# Nanobody side chains against an Arthrobacter DUF397 protein

The starting design was a 125-residue nanobody (VHH) modelled against a DUF397 domain-containing protein from an unclassified Arthrobacter.

Target sequence, possibly a single domain: MIPKTVSELQYQIAQTRISPASYSIGEFGDDRSCIVQAPDGDWETFNGERGKKLDLRRWDDEGDACVFFVGTLWAQTMQLLHKDNL

Starting nanobody: QVQLVESGGGSVQAGGSLRLSCAASGSTFSILSMGWFRQAPGKEREGVAALHVLAGITYYANSVKGRFTVSLDNAKNTVYLQMNSLKPEDTALYYCAAGLIVRDADGDKSLNPYWGQGTQVTVSA

The predicted pose of the binder on its target:
Amino acid sequence: MIPKTVSELQYQIAQTRISPASYSIGEFGDDRSCIVQAPDGDWETFNGERGKKLDLRRWDDEGDACVFFVGTLWAQTMQLLHKDNL
Amino acid sequence: QVQLVESGGGSVQAGGSLRLSCAASGSTFSILSMGWFRQAPGKEREGVAALHVLAGITYYANSVKGRFTVSLDNAKNTVYLQMNSLKPEDTALYYCAAGLIVRDADGDKSLNPYWGQGTQVTVSA
């Protein structure tokens, strides 16, 4: 099922073995992949580092941001964790 | 039904090269991400290389950086792993894995993981 909202995204990720320390949904987190909503209503995906947003991308559609974010976690997980976790 | 099929494995002497292929076929799908994993006897499966297709970003394990290259041929729905300067330590069963967006019978899209059967790579000293 494709998550179309961050609530659906969080629910689906919670069903996996992906470490919660590797991502942050809804708020900034250092040393992890983040997906947050900006004050103007757009969505942002980025890697947090020392309070800064690296590789920042903006999305006007929540679903597009969610799909991109899942792709990031899957690629990172394939490098570090067993596939069955996601 | 979607299938991932690896090929290109085999035996080679240290310093040699191999190119693994992973072809995705079946129902209508889009590739979100793909990766290569390997498992040697008595060891845990480890990630080797991965590609985020939408971002065009690649990831590599430190042990293979500079020697292995992952790439995608969109026209053939095929991902490759070019392995150069092979070492005996690279001996393992290599798996292709993919996150695919698949359209079901009701027209709804789903995101599911798929794994290939594995292809053996053996590197002799």
């Amino acid at each position: 099922m494709i998550p179309k909202t961050v609530s659906e995204l969080q629910y689906q990720i919670a069903q996996t073995r992906i470490s919660p320390a590797s991502y942050s949904i809804g708020e900034f987190g250092d040393d992890r992949s983040c997906i947050v909503q900006a004050p103007d209503g757009d969505w942002e995906t980025f890697n947090g580092e020392r309070g800064k947003k690296l590789d920042l991308r903006r999305w006007d559609d929540e679903g597009d941001a969610c799909v991109f974010f899942v792709g990031t976690l899957w690629a990172q997980t394939m490098q570090l964790l067993h596939k069955d976790n996601l | 039904q979607v299938q991932l099929v690896e090929s290109g494995g085999g035996s080679v002497q240290a310093g040699g090269s191999l190119r693994l292929s992973c072809a995705a076929s079946g129902s209508t799908f889009s590739i979100l991400s793909m990766g290569w994993f390997r498992q040697a006897p008595g060891k845990e499966r480890e990630g080797v290389a991965a590609l985020h297709v939408l971002a065009g970003i690649t990831y590599y394990a430190n042990s293979v950086k500079g020697r292995f290259t992952v790439s995608l041929d969109n026209a053939k729905n095929t991902v490759y792993l070019q392995m150069n300067s092979l070492k005996p330590e690279d001996t393992a069963l290599y798996y292709c894995a993919a996150g695919l967006i698949v359209r079901d019978a009701d027209g709804d899209k789903s995101l599911n993981p798929y794994w290939g059967q594995g292809t053996q790579v053996t590197v002799s000293a």

Numbering is sequential along each chain, not by an antibody scheme. All structures and outcomes here are computed predictions, untested by experiment.

The nanobody lay along a target helix. In CDR1, Leu32 touched the helix's Val67 and Gly71, and Ser33 its Trp74. CDR2 covered the target's Phe68, Gly71, Thr72, Ala75 and Gln76, while CDR3 reached its Ile2 and Val70. Framework residues met the target's Met78, His82 and Lys83.

## 1. H52L/Y59D/L111Y

H52L/Y59D/L111Y scored below the starting design and had no reliable pose. The binder's His52 had hydrogen-bonded to the backbone of target Phe68 and Thr72, which leucine's side chain cannot do. That loss may have mattered, but the three changes cannot be separated.

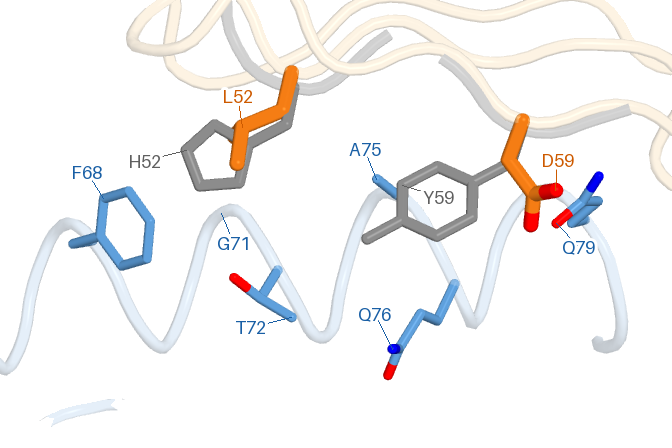
H52L/Y59D overlaid on the earlier pose near target Phe68, Thr72 and Ala75, with old side chains gray, new ones orange and target residues blue. Dashes in these pictures mark polar contacts in a single prediction; the text counts only contacts that most of the models share.

## 2. H52Y/A55S/Y59R

With H52Y/A55S/Y59R, the candidate fell below the start, its placement uncertain. All three CDR2 residues had touched the helix. Tyrosine might be too long to reproduce histidine's hydrogen bonds, though either accompanying change could be responsible.

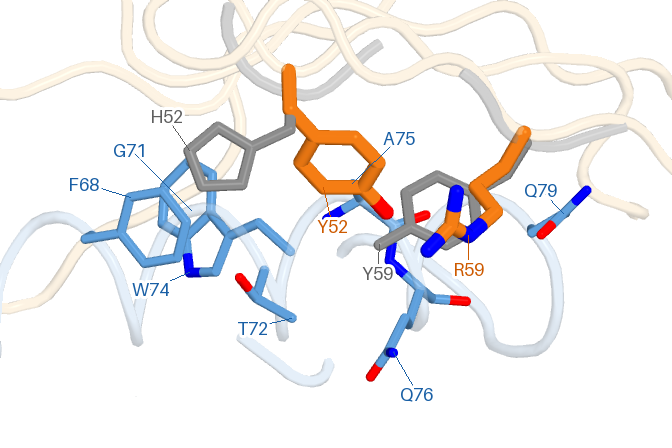
H52Y/Y59R overlaid on the earlier pose by target Phe68, Thr72 and Gln76.

## 3. G99R

G99R scored below the start. Gly99 in CDR3 had only grazed the target's Trp74, and arginine yielded no dependable pose. A long, charged side chain probably suited this nonpolar surface poorly.

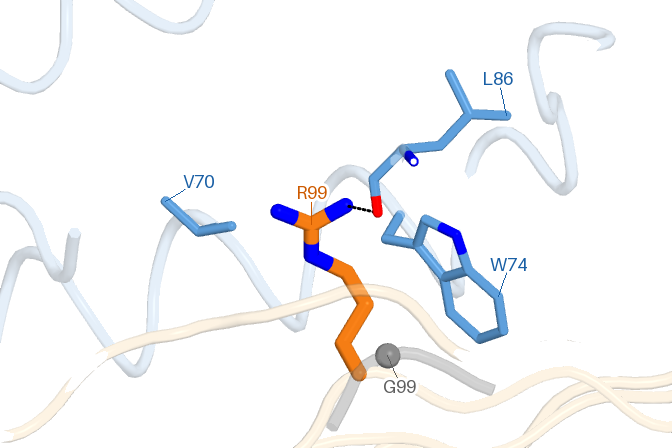
G99R with target Val70, Trp74 and Leu86.

## 4. A55W

A55W also came in below the start, without a settled pose. The small Ala55 of CDR2 had rested against target Phe68, where tryptophan may have been too bulky.

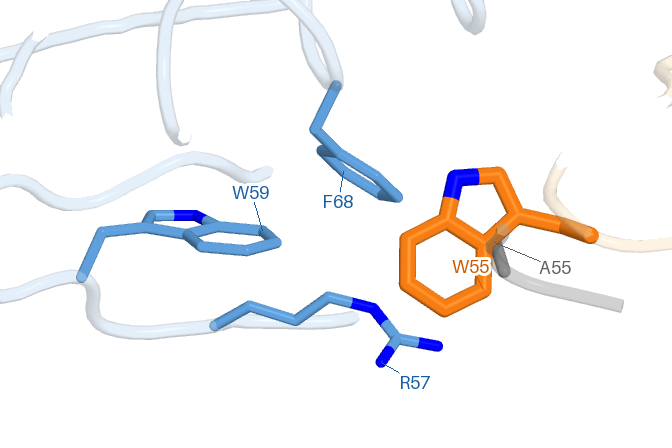
A55W with target Arg57, Trp59 and Phe68.

## 5. Y59N

The Y59N candidate scored below the start and could not be placed confidently. Tyr59 in CDR2 had lain across target Ala75 and Gln76, and a short, polar asparagine would presumably cover less of them.

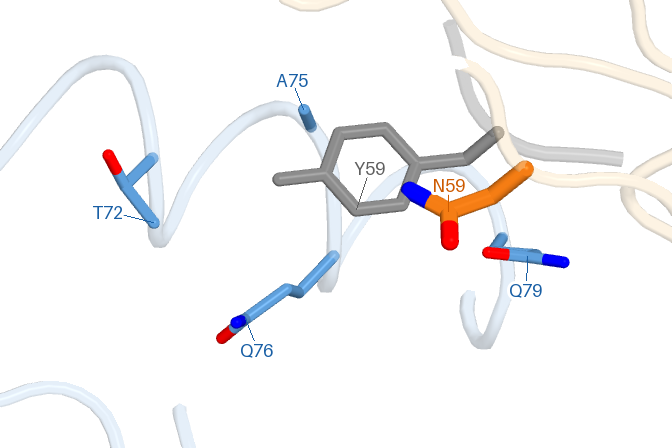
Y59N with target Thr72, Ala75 and Gln76.

## 6. Y59I

Y59I landed below the start, again with no trustworthy pose. Isoleucine is hydrophobic but lacks tyrosine's flat face and reach, suggesting that nonpolar character alone was insufficient over target Ala75 and Gln76.

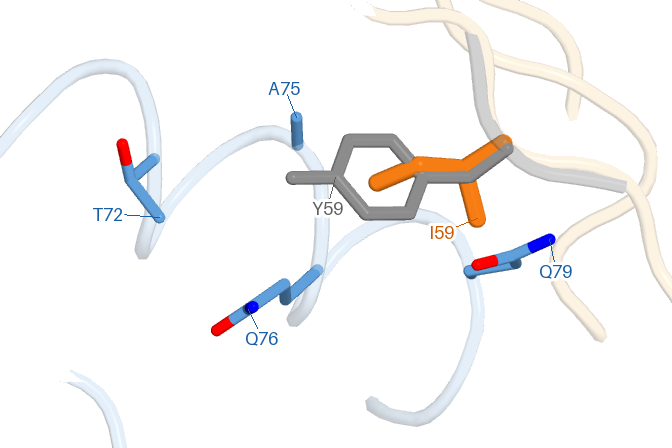
Y59I overlaid on the earlier pose by target Ala75 and Gln76.

## 7. L32F

L32F scored below the start. The binder's Leu32 had fitted against target Val67 and Gly71, whereas phenylalanine left the pose unresolved. Glycine lets a partner approach the helix closely, and a rigid ring may have spoiled that fit.

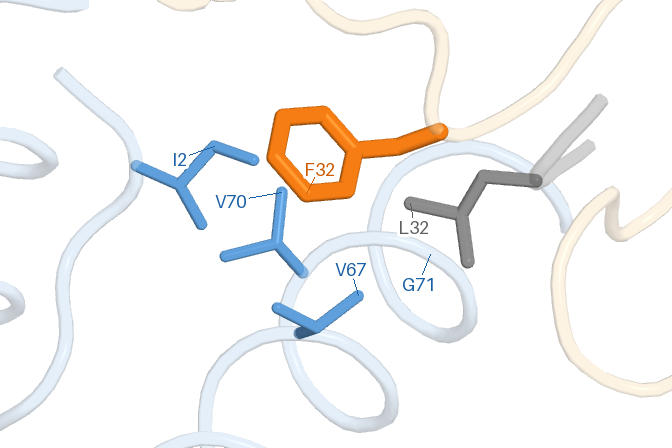
L32F with target Val67, Val70 and Gly71.

## 8. L111K

L111K put the candidate below the start, with no clear binding position. Leu111 in CDR3 had made a hydrophobic contact with target Val70, so lysine probably brought charge to a patch that favored hydrocarbon.

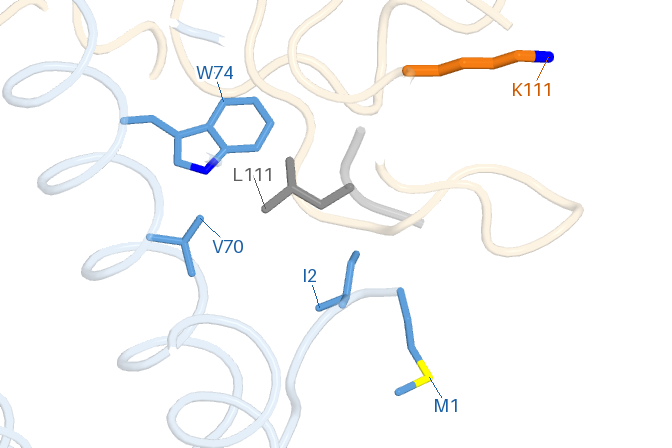
L111K overlaid on the earlier pose by target Ile2, Val70 and Trp74.

## 9. A55L/L111F/P113L

Together, A55L/L111F/P113L scored below the start and gave no credible pose. The binder's Ala55 and Leu111 had touched target Phe68 and Val70 respectively, while Pro113 had no consistent partner. Crowding or an altered CDR3 shape could explain the result.

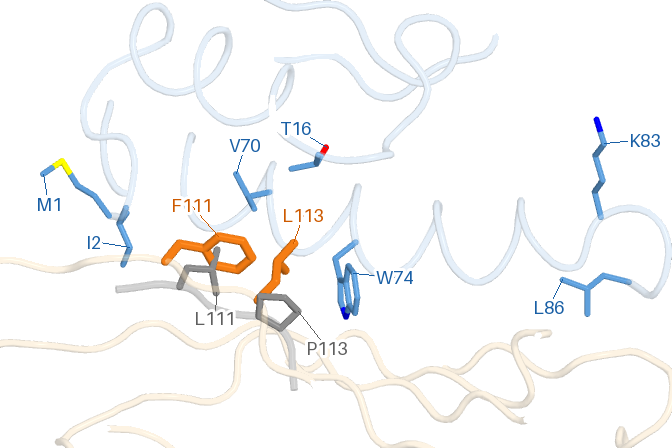
L111F/P113L with target Ile2, Val70 and Trp74.

## 10. L32D/L51H

L32D/L51H finished below the start, its pose undetermined. Aspartate put a charge where the binder's Leu32 had met target Val67 and Gly71, a plausible cost. Leu51 in CDR2 had only brushed target Ala75, but its replacement may also have contributed.

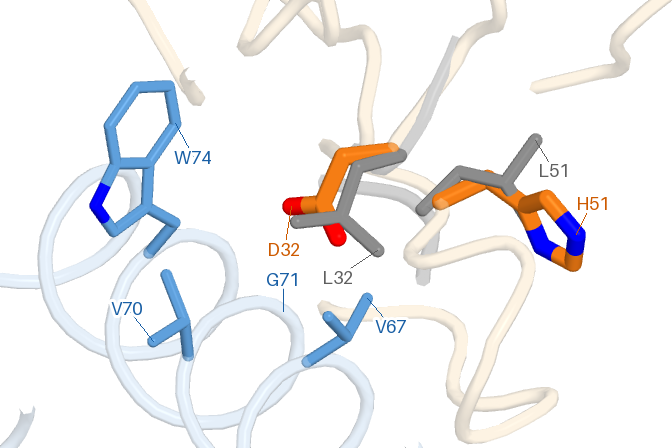
L32D/L51H overlaid on the earlier pose by target Val67, Gly71 and Trp74.

## 11. Y59H

Y59H scored below the start and lacked a reliable pose. Histidine kept an aromatic ring, but perhaps one too small and polar to replace tyrosine against target Ala75 and Gln76.

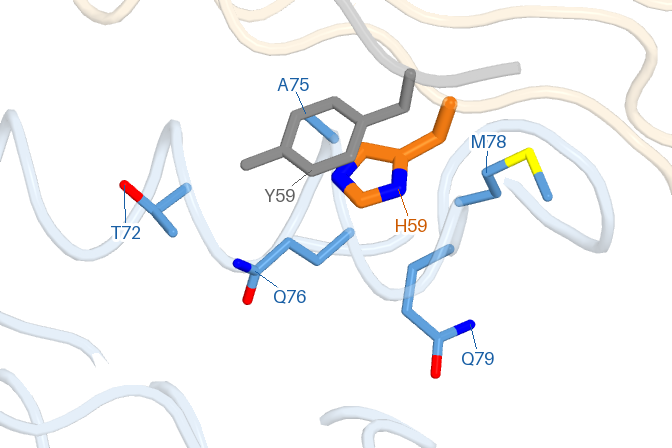
Y59H with target Ala75, Gln76 and Met78.

## 12. L32Y/H52W/K109M

The combination L32Y/H52W/K109M fell below the start, with no convincing placement. The binder's Leu32 and His52 had both touched target Gly71, and two larger rings may have crowded it. The effect of replacing Lys109, which had contacted target Ile2, was not isolated.

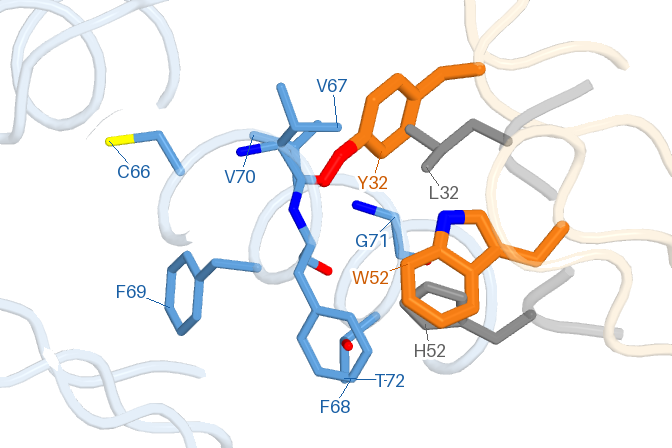
L32Y/H52W with target Val67, Phe68, Gly71 and Thr72.

## 13. A55R/Y114D

A55R/Y114D scored below the start and left the pose in doubt. Arginine added bulk and charge where the binder's Ala55 had met target Phe68. Tyr114 in CDR3 had no lasting target contact, though it might have supported the loop.

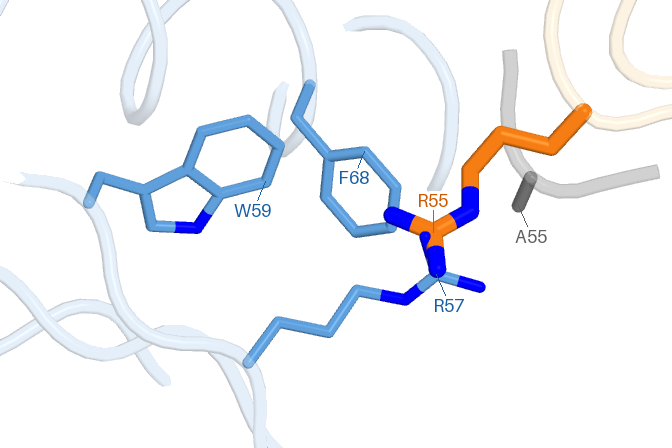
A55R overlaid on the earlier pose by target Arg57, Trp59 and Phe68.

## 14. G99L

G99L scored far above the start and became the best design so far. Where glycine had hardly reached target Trp74, leucine packed against both Trp74 and Val70. It probably filled a hydrophobic gap that charged arginine had not suited.

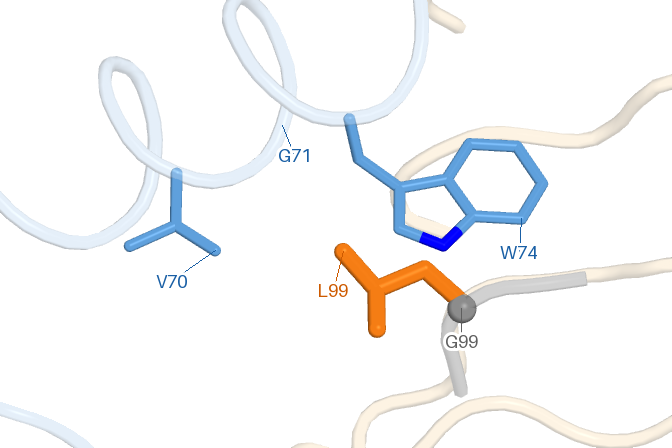
G99L with target Val70, Gly71 and Trp74.

## 15. G35N/L99V/I101L

G35N/L99V/I101L dropped far below the best design so far, losing any dependable pose. Valine may have been too short to bridge target Val70 and Trp74 as Leu99 had. However, the binder's Gly35 had also skimmed Trp74, and its Ile101 had touched target Ile2, so the cause remained open.

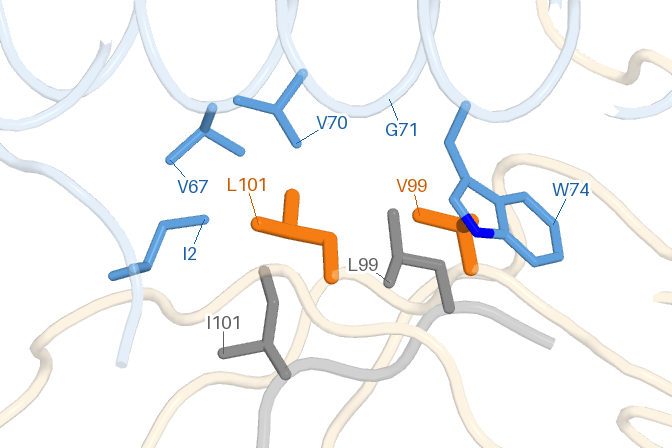
L99V/I101L with target Ile2, Val70 and Trp74.

## 16. S33A/M34A

S33A/M34A scored above the G99L design, and both CDR1 changes were carried forward. In that design, Ser33 had hydrogen-bonded to the backbone of target Gly71. Alanine gave up this bond but still packed against target Trp74, which position 34 only grazed before and after.

Elsewhere, the backbone of binder Ala55 gained a hydrogen bond to target Arg57, and framework Phe37 shifted from target Met78 to Gln79 and His82. The nanobody may have reseated slightly, but the contacts do not clearly explain the gain.

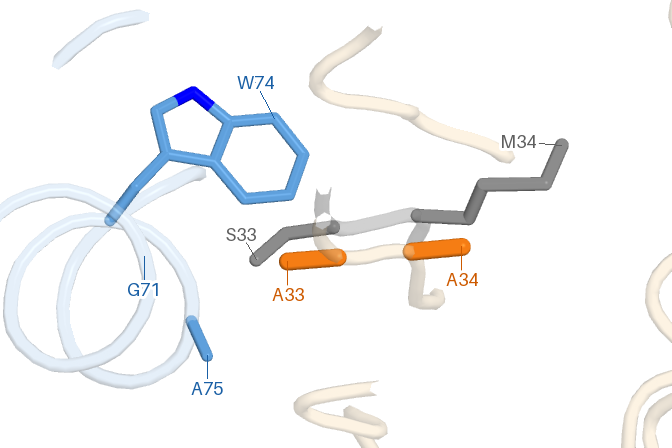
S33A/M34A with target Gly71, Trp74 and Ala75.

## 17. I57K/D108N/P113N

Adding I57K/D108N/P113N lifted the candidate above the best design so far, and all three changes were kept. In CDR2, Ile57 had lacked a regular partner, whereas Lys57 formed a salt bridge with target Asp55. In CDR3, Pro113 had just brushed target Trp74. Asn113, whose amide can donate and accept hydrogen bonds, bonded to Trp74 and the backbone of target Leu81, and packed against target Asn85. Position 108 made no persistent contact either way.

The binder's Phe37 moved back to target Met78, joined by Ala50, and the backbone bond to target Arg57 passed from binder Ala55 to Leu54. The new polar contacts plausibly helped, although no change was tested alone.

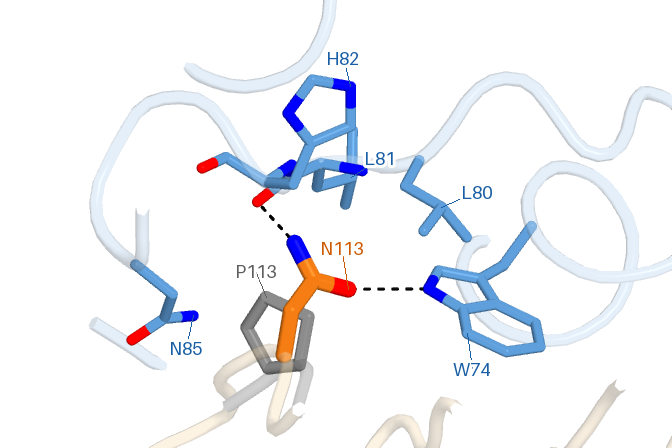
P113N with target Trp74, Leu81 and Asn85.

## 18. Y59F

Y59F scored about level with the best design so far, and tyrosine was retained. Phenylalanine covered target Ala75 and Gln76 as tyrosine had, suggesting that the ring mattered more than the hydroxyl. The earlier changes here, however, had been made on the starting design.

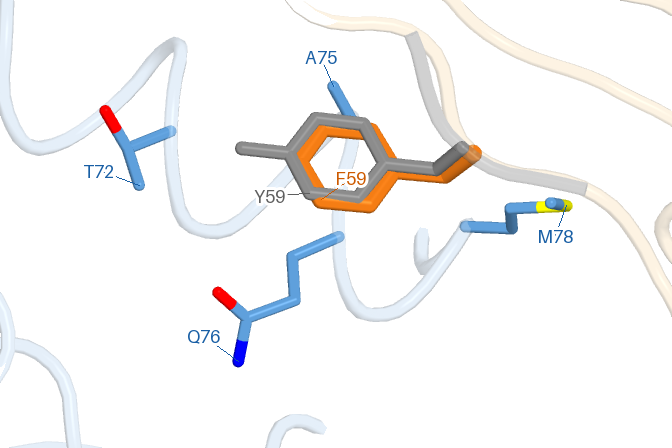
Y59F with target Thr72, Ala75 and Gln76.

## The final design

Candidate 17 was the best overall, carrying S33A/M34A/I57K/G99L/D108N/P113N. It scored far above the start, with a confidently predicted interface.

Final nanobody: QVQLVESGGGSVQAGGSLRLSCAASGSTFSILAAGWFRQAPGKEREGVAALHVLAGKTYYANSVKGRFTVSLDNAKNTVYLQMNSLKPEDTALYYCAALLIVRDADGNKSLNNYWGQGTQVTVSA

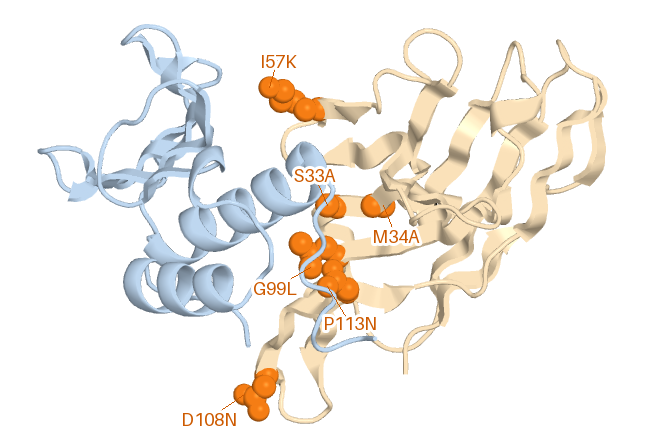
The final complex, with the target pale blue, the binder pale orange and side chains differing from the start as orange spheres.

## What this target wants from a binder

The predictions favor close, nonpolar coverage of the target helix. The clearest gain came from leucine at binder position 99, spanning target Val70 and Trp74. Around it, the favored design had Leu32 on target Val67 and Gly71, Leu111 on target Ile2 and Val70, and small alanines at 33, 50 and 55, against target Trp74, Ala75 and Phe68 respectively. Tyrosine or phenylalanine served at binder position 59, while framework Phe37 and Trp115 covered target Leu80.

Polar side chains appear to belong where they have specific partners: binder His52 with the backbone of target Phe68 and Thr72, Lys57 with target Asp55, and Asn113 with target Trp74 and the Leu81 backbone. Evidence for these comes only from combined changes.

The predictions disfavor positive charge at binder positions 99 and 111, bulky rings at 32 and 55, and asparagine, isoleucine or histidine at 59. Every candidate that replaced His52 also scored lower, though each carried other changes.